The target is the YopX protein domain-containing protein from the Terrabacteria group.

Target sequence: MATMIKFRAWDKVTSSYRKVLEIEFYPDGELKKVKVAGLQRKGTITPDNLVLEQFTGLKDINGKEIYEGDILEVTIDGAVQADKYLVKHVWDPHVWIEESDGYYAVSKMKVQGNVHENPELLEEDK

Starting minibinder sequence: QISNRLKVKFKDSSISEELKKKIQQAAYELVKDFKNSDEYAKKIWKEAKKEAPNLSVTIIFIDDQ

Predicted complex (target, then binder):
Amino acid sequence: MATMIKFRAWDKVTSSYRKVLEIEFYPDGELKKVKVAGLQRKGTITPDNLVLEQFTGLKDINGKEIYEGDILEVTIDGAVQADKYLVKHVWDPHVWIEESDGYYAVSKMKVQGNVHENPELLEEDK
Amino acid sequence: QISNRLKVKFKDSSISEELKKKIQQAAYELVKDFKNSDEYAKKIWKEAKKEAPNLSVTIIFIDDQ
């Protein structure tokens, strides 16, 4: 975890994810702006126009990197432990690693979507 | 495998090297768990503001793998 610190940014203007290159702070530690990747040139996004989401350090069963904002299905030994589990915090999916830390159990996580592109996945009535 | 490093850039270079090292550590603690940043890191930022009120700190994510 400490050796793999990175972020993605949900760009509210373009409704798409951007790779975060730099984060700049005001003297009081508040977020000032974020520089993001682009094909021809880099862009800068202000806090009102983005949502920062941190890499958890974990990958799902398909090798997809798990970020805050992702919505997961979690199974242990073939049994679904959580359906539509929202990753709210960088440490949230690590609880499933600890619960399957027993010698014979393996947790599996599958990214089903994210809170920005798939908000319908978090609706409770089904 | 390590996929990135962090570089901290200061726009105000008048601060002491000792404080620069403290800010580098505080920046690391801030981004290690951004939503639950360490109270220690926040205290170091307040000290930095007193010494260099126009200080601006940029964290650069370097992919050197």
């Amino acid at each position: 975890m400490a050796t793999m610190i990175k972020f993605r940014a949900w760009d509210k203007v373009t409704s798409s994810y951007r790779k975060v290159l730099e984060i700049e702070f005001y003297p009081d530690g508040e977020l000032k702006k974020v520089k993001v990747a682009g094909l021809q040139r880099k862009g800068t996004i202000t806090p009102d126009n983005l949502v920062l989401e941190q890499f958890t350090g974990l990958k799902d069963i398909n090798g997809k990197e798990i970020y805050e904002g992702d919505i997961l299905e979690v199974t242990i030994d073939g049994a679904v432990q959580a359906d539509k589990y929202l990753v709210k915090h960088v440490w949230d999916p690590h609880v499933w690693i600890e619960e399957s830390d027993g010698y014979y159990a393996v947790s599996k996580m599958k990214v089903q979507g994210n809170v920005h592109e798939n908000p319908e996945l978090l609706e409770e009535d089904k | 495998q390590i996929s990135n490093r962090l570089k901290v850039k200061f726009k105000d270079s008048s601060i002491s090297e000792e404080l620069k090292k403290k800010i580098q550590q505080a920046a690391y603690e801030l981004v290690k768990d951004f939503k639950n940043s360490d109270e220690y890191a926040k205290k170091i930022w307040k000290e930095a503001k007193k010494e260099a009120p126009n200080l601006s700190v940029t964290i650069i994510f370097i992919d050197d793998q």

All structures and changes in binding described here are computed predictions, not measurements.

## Step 1: T58→V

T58, in the binder's second strand, lies against target E22 and E24. T58→V renders the binder far more potent in predicted binding, and the variant becomes the incumbent, the design on which further mutations are made.

Valine touches the same two glutamates. In the binder's second helix, A48 now meets target P27 and K49 forms a salt bridge with target D28, while W45 leaves target F25. Valine has threonine's shape, with a methyl in place of the hydroxyl, so it may steady the strand and fit better against the glutamates' carbon stems.

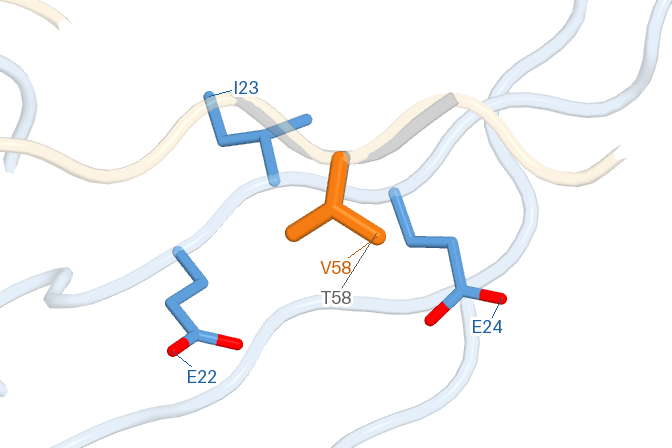
T58→V with target E22, I23 and E24, showing the old side chain in gray, the new one in orange and target residues in blue. Here and below, any dashes link polar atoms that lie close in one sampled model; a bond that most other predictions lack is treated as absent in the text.

## Step 2: L30→I

L30, in the binder's first helix, rests on target F25. The L30→I variant is predicted to bind the target worse than the incumbent and is dropped.

Isoleucine only grazes F25. Binder W45 regains that ring, but the second helix loses contacts with target P27 and D28. Branching next to the backbone probably suits this helical site poorly.

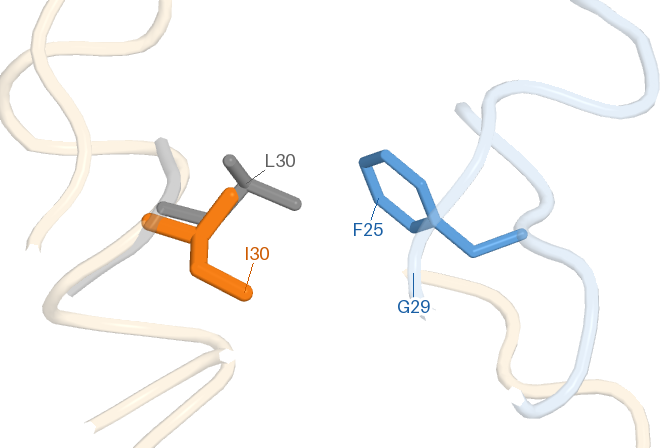
L30→I with target F25 and G29.

## Step 3: Y40→R

Y40, in the binder's second helix, has no lasting contact with the target. The modelled interaction between the target and the Y40→R variant is essentially unaffected, so the incumbent stays.

Arginine finds no consistent partner either, which likely explains why such different chemistry matters so little.

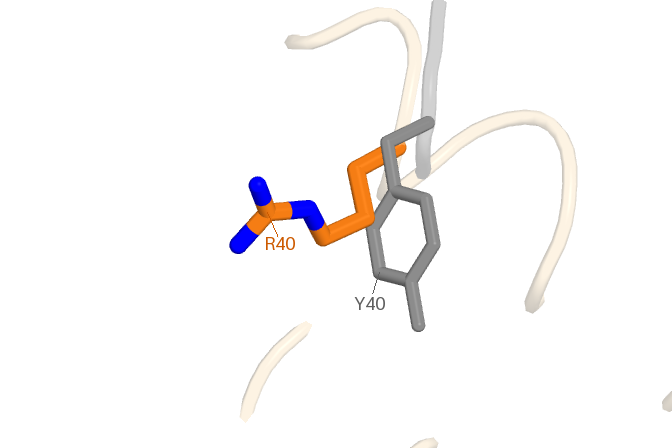
Y40→R, with no target residue near enough to draw.

## Step 4: D33→K

D33, in the loop after the binder's first helix, hydrogen-bonds to target H89 and W91 and leans on the latter. D33→K is predicted to leave this binder far less able to bind the target, and D33 is retained.

Lysine trades those contacts for a salt bridge with target E68. Its neighbors lose contacts too: binder V31 with target I5, binder K32 with target Q54, and binder F34 with target F25. The short, hydrogen-bond-accepting aspartate seems to position this whole segment.

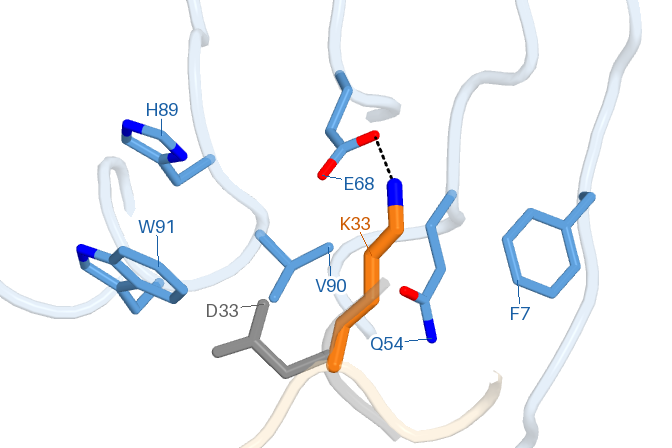
D33→K with target F7, Q54, E68, H89, V90 and W91.

## Step 5: Q1→N

Q1, at the binder's N-terminus, just brushes target T3. The computed verdict on Q1→N is a probable wash, and the incumbent stands.

Asparagine touches T3 just as lightly. Binder N4 loses its contacts with target M4 and I5 at no evident cost, suggesting that they contribute little.

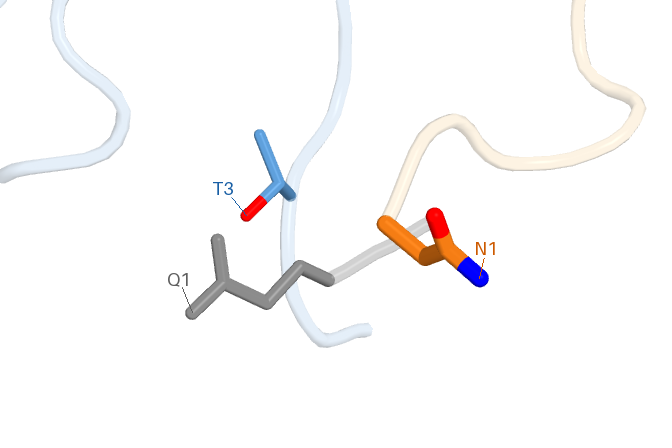
Q1→N with target T3.

## Step 6: V58→N

Binder V58 sits against target E22 and E24. Carrying V58→N, the binder is expected to attach to the target less firmly, so valine stays.

Asparagine keeps both contacts and even adds hydrogen bonds to both glutamates. Such bonds must compete with water, however, and asparagine is a poor strand former. Valine's advantage over both threonine and asparagine suggests that a nonpolar, strand-favoring side chain matters more here.

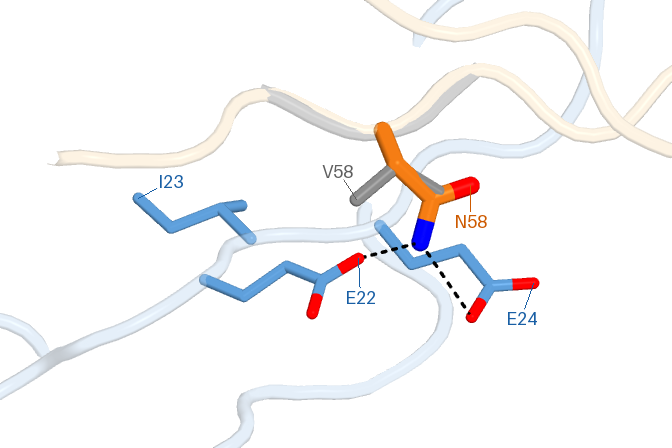
V58→N with target E22, I23 and E24.

## Step 7: N4→D

N4, in the binder's opening loop, touches target M4 and hydrogen-bonds to the backbone of target I5. N4→D renders the binder neither clearly more nor less potent in modelled binding, and it is not carried forward.

Aspartate only skims target T3 and I5, while binder Y28 comes into contact with I5. As in step 5, the hydrogen bond from N4 appears dispensable.

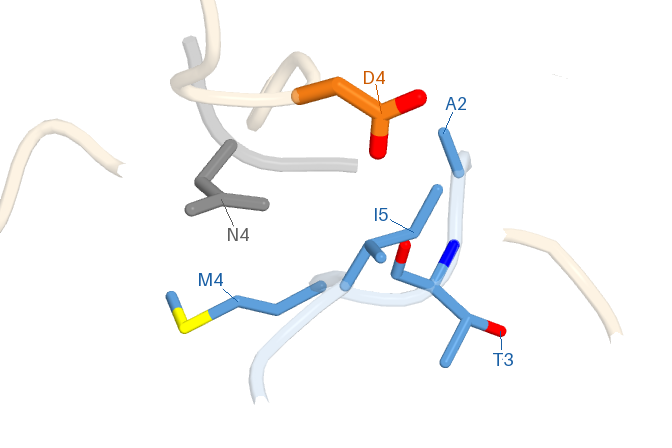
N4→D with target A2, T3, M4 and I5.

## Step 8: L30→K

Binder L30 meets target F25 from the first helix. The L30→K variant binds the target better in the prediction and becomes the incumbent, with V58 retained.

Lysine keeps the F25 contact, and binder F34 now reaches target I23. Binder N4 loses its hydrogen bond to target I5, and binder K35 its salt bridge with target E68. Lysine's flexible carbon chain can plausibly cover the ring while leaving its charge in water.

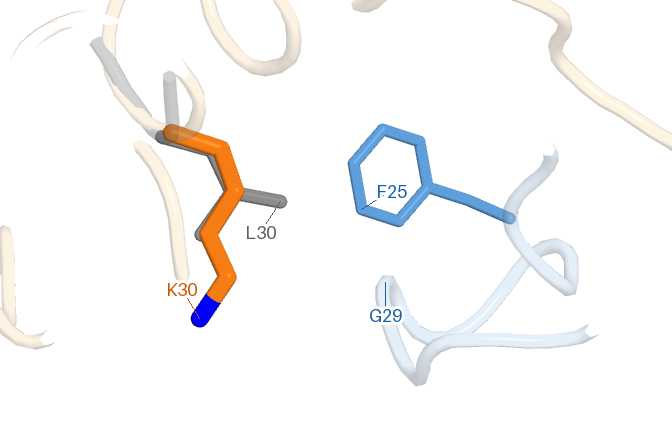
L30→K with target F25 and G29.

## Step 9: S56→T

S56, in the binder's second strand, touches target E24 and hydrogen-bonds to both it and target K32. The predicted interaction between the target and the S56→T variant is about the same, and serine remains.

Threonine keeps the bond to target K32 and still touches E24, though without a hydrogen bond. Binder K35 regains its salt bridge with target E68. These changes may offset each other, or each may matter little.

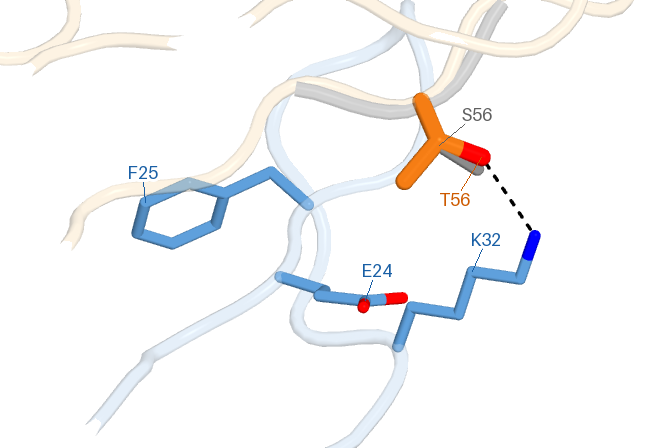
S56→T with target E24, F25 and K32.

## Step 10: K30→Y

The incumbent's K30 lies along target F25. K30→Y is expected to leave this binder much less able to bind the target, so lysine is kept.

Tyrosine also touches F25 and adds a hydrogen bond to the backbone of target G29. Other contacts appear elsewhere, but binder F34 loses target I23. The contacts alone do not explain so large a drop, though a rigid ring may fit poorly where a slender chain fits well.

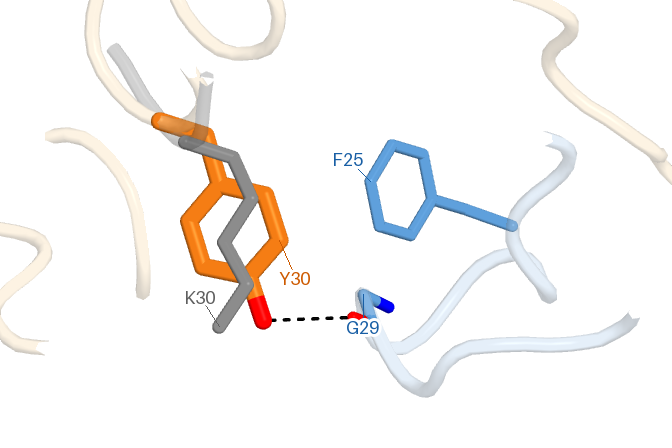
K30→Y with target F25 and G29.

## Step 11: V31→F

V31, in the binder's first helix, nestles among target I5, F7 and F25, with a backbone hydrogen bond to target Q54. The computed verdict on V31→F is a probable large impairment, and the incumbent is unchanged.

The variant cannot be placed reliably on the target, so its contacts are unknown. Phenylalanine is presumably too large for the space that valine fills.

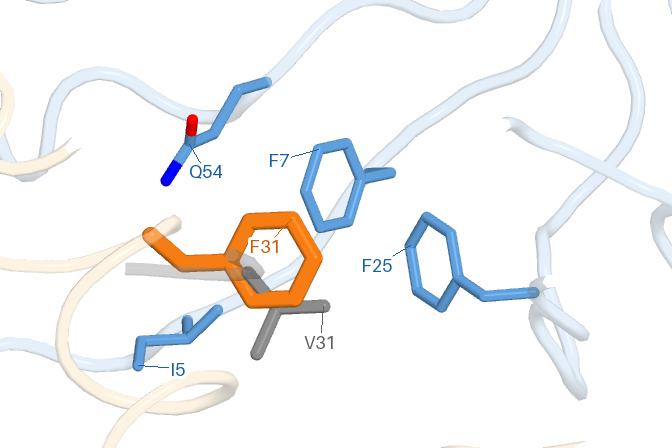
V31→F with target I5, F7, F25 and Q54.

## Step 12: V57→Q

V57, in the binder's second strand, shares a backbone-to-backbone hydrogen bond with target F25. Carrying V57→Q, the binder is predicted to attach far less firmly, and the mutation is discarded.

The backbone bond disappears, and glutamine instead hydrogen-bonds to target E24 and K32. Binder I59 and I60 lose target F25 and E22, respectively. Valine probably holds the strand in a pairing geometry that side-chain bonds cannot replace.

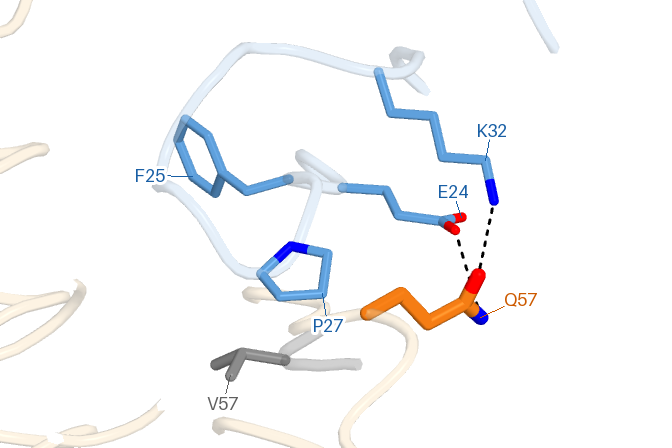
V57→Q with target E24, F25, P27 and K32, the old binder overlaid on the new pose.

## Step 13: V31→Q

Binder V31 faces the hydrophobic cluster of target I5, F7 and F25. V31→Q renders the binder far less potent in predicted binding, so valine stays.

No dependable bound arrangement emerges. Burying a polar amide here would likely be costly, and together with step 11 this suggests that the site needs a side chain both small and nonpolar.

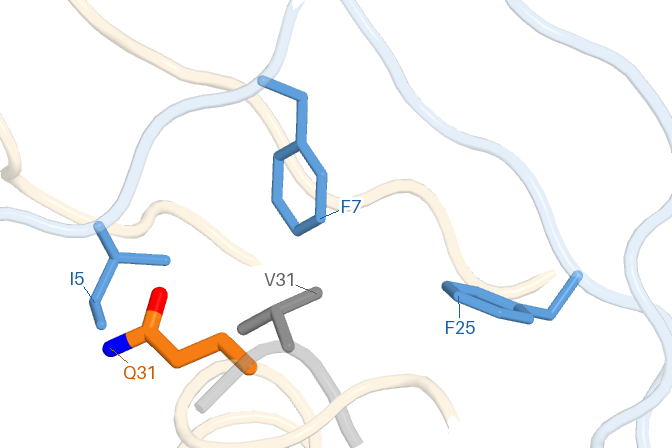
V31→Q with target I5, F7 and F25.

## Step 14: V57→P

Binder V57 pairs with target F25 through the main chain. The V57→P variant is computed to bind the target far worse and is set aside.

Proline touches target E24 and K32, but the pairing with F25 is lost. Its constrained ring and missing amide hydrogen suit strands poorly. Glutamine has that hydrogen and also loses the bond, so the common cause may be the loss of valine's strand-favoring shape.

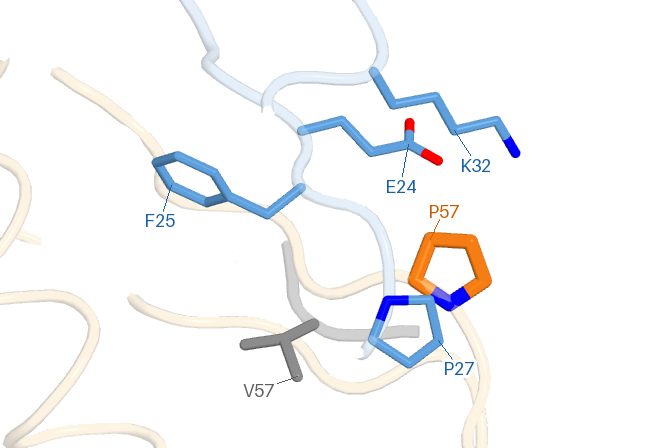
V57→P with target E24, F25, P27 and K32, the old binder overlaid on the new pose.

## Step 15: D64→E

D64, in the binder's C-terminal tail, has no persistent target partner. The modelled interaction between the target and the D64→E variant benefits, and E64 joins V58 and K30 in the incumbent.

Glutamate lies against target K6 and K19 and makes a backbone hydrogen bond with K19. Binder Q65 and N4 also gain hydrogen bonds to the target backbone, at L21 and I5 respectively. The extra methylene may let the tail settle on this positive patch, although no salt bridge is seen.

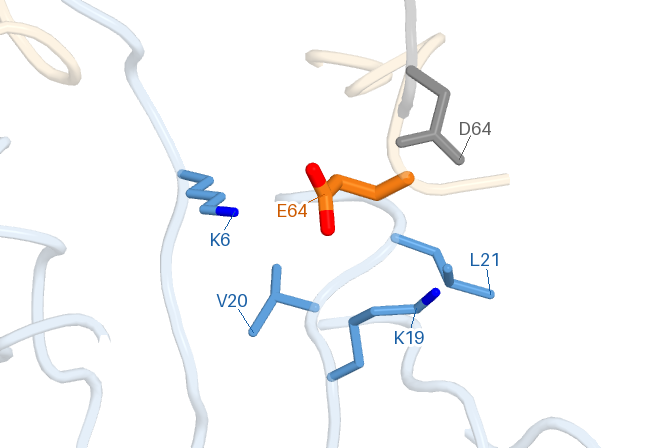
D64→E with target K6, K19, V20 and L21, the old binder overlaid on the new pose.

## Step 16: V57→K

In the new incumbent, V57 retains its backbone bond with target F25. V57→K is predicted to leave this binder far less able to bind the target, and it is not adopted.

The binder's placement is too uncertain to yield contacts. Any attraction to nearby target E24 apparently cannot make up for losing valine, consistent with the glutamine and proline results.

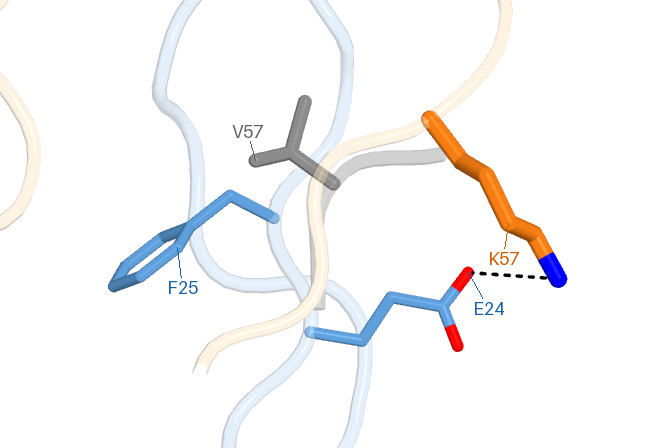
V57→K with target E24 and F25.

## Step 17: L55→E

L55, in the loop before the binder's second strand, makes only glancing contact with target F25, Y26 and P27. The prediction for L55→E is a probable large impairment, so leucine remains.

Glutamate still brushes target Y26 and P27, and binder D33 loses its hydrogen bond to target W91. These small changes do not account for the outcome. Leucine may support the binder's own fold, or a negative charge may be unwelcome near target E24 and D28.

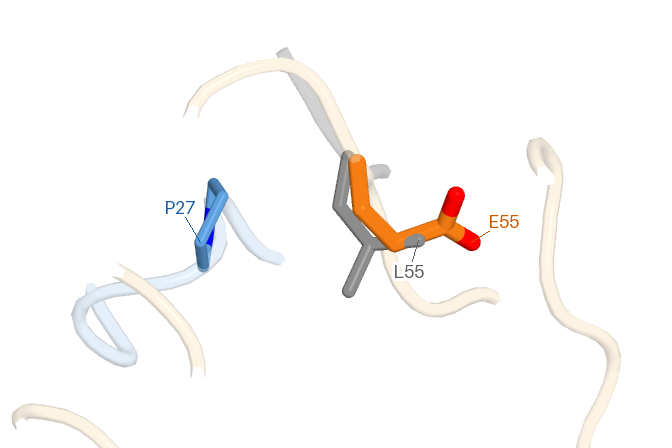
L55→E with target P27.

## The resulting design and what the target favors

The best design overall carries T58→V, L30→K and D64→E. Its interface is modelled with confidence, and it is predicted to bind far better than the starting design.

Final sequence: QISNRLKVKFKDSSISEELKKKIQQAAYEKVKDFKNSDEYAKKIWKEAKKEAPNLSVVIIFIDEQ

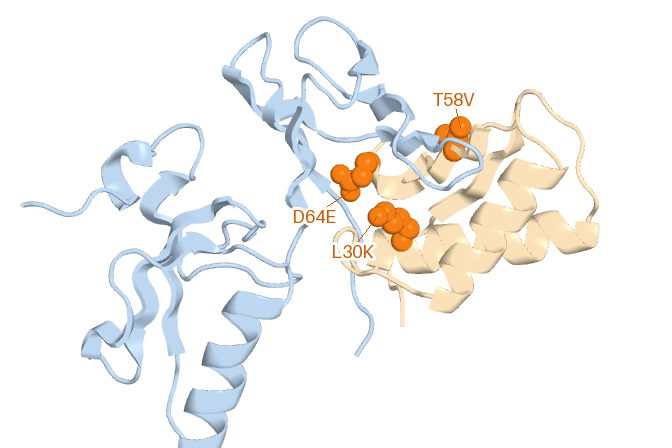
The whole final complex, with the target in pale blue, the binder in pale orange and side chains that differ from the start as orange spheres.

The predictions favor a binder strand whose V57, I59 and F61 pair with the backbone of target F25, I23 and L21. Valine is the best residue tried at both 57 and 58. Glutamine, proline and lysine at 57 are strongly disfavored, and polar side chains at 58 do worse even when they add hydrogen bonds.

Against the hydrophobic surface around target I5, F7 and F25, they favor a small nonpolar residue at binder position 31, supported by F34 and F61, which were never varied. Position 30 does best with flexible lysine and worse with isoleucine or tyrosine. At the margins, the predictions favor binder D33 facing target H89 and W91, binder E64 reaching target K6 and K19, and leucine at 55. Binder positions 1, 4, 40 and 56 each tolerate the one substitution tried.

The predictions argue against bulk or polarity at 31, lysine at 33, glutamate at 55, and any new polar contact that comes at the expense of strand pairing or hydrophobic fit.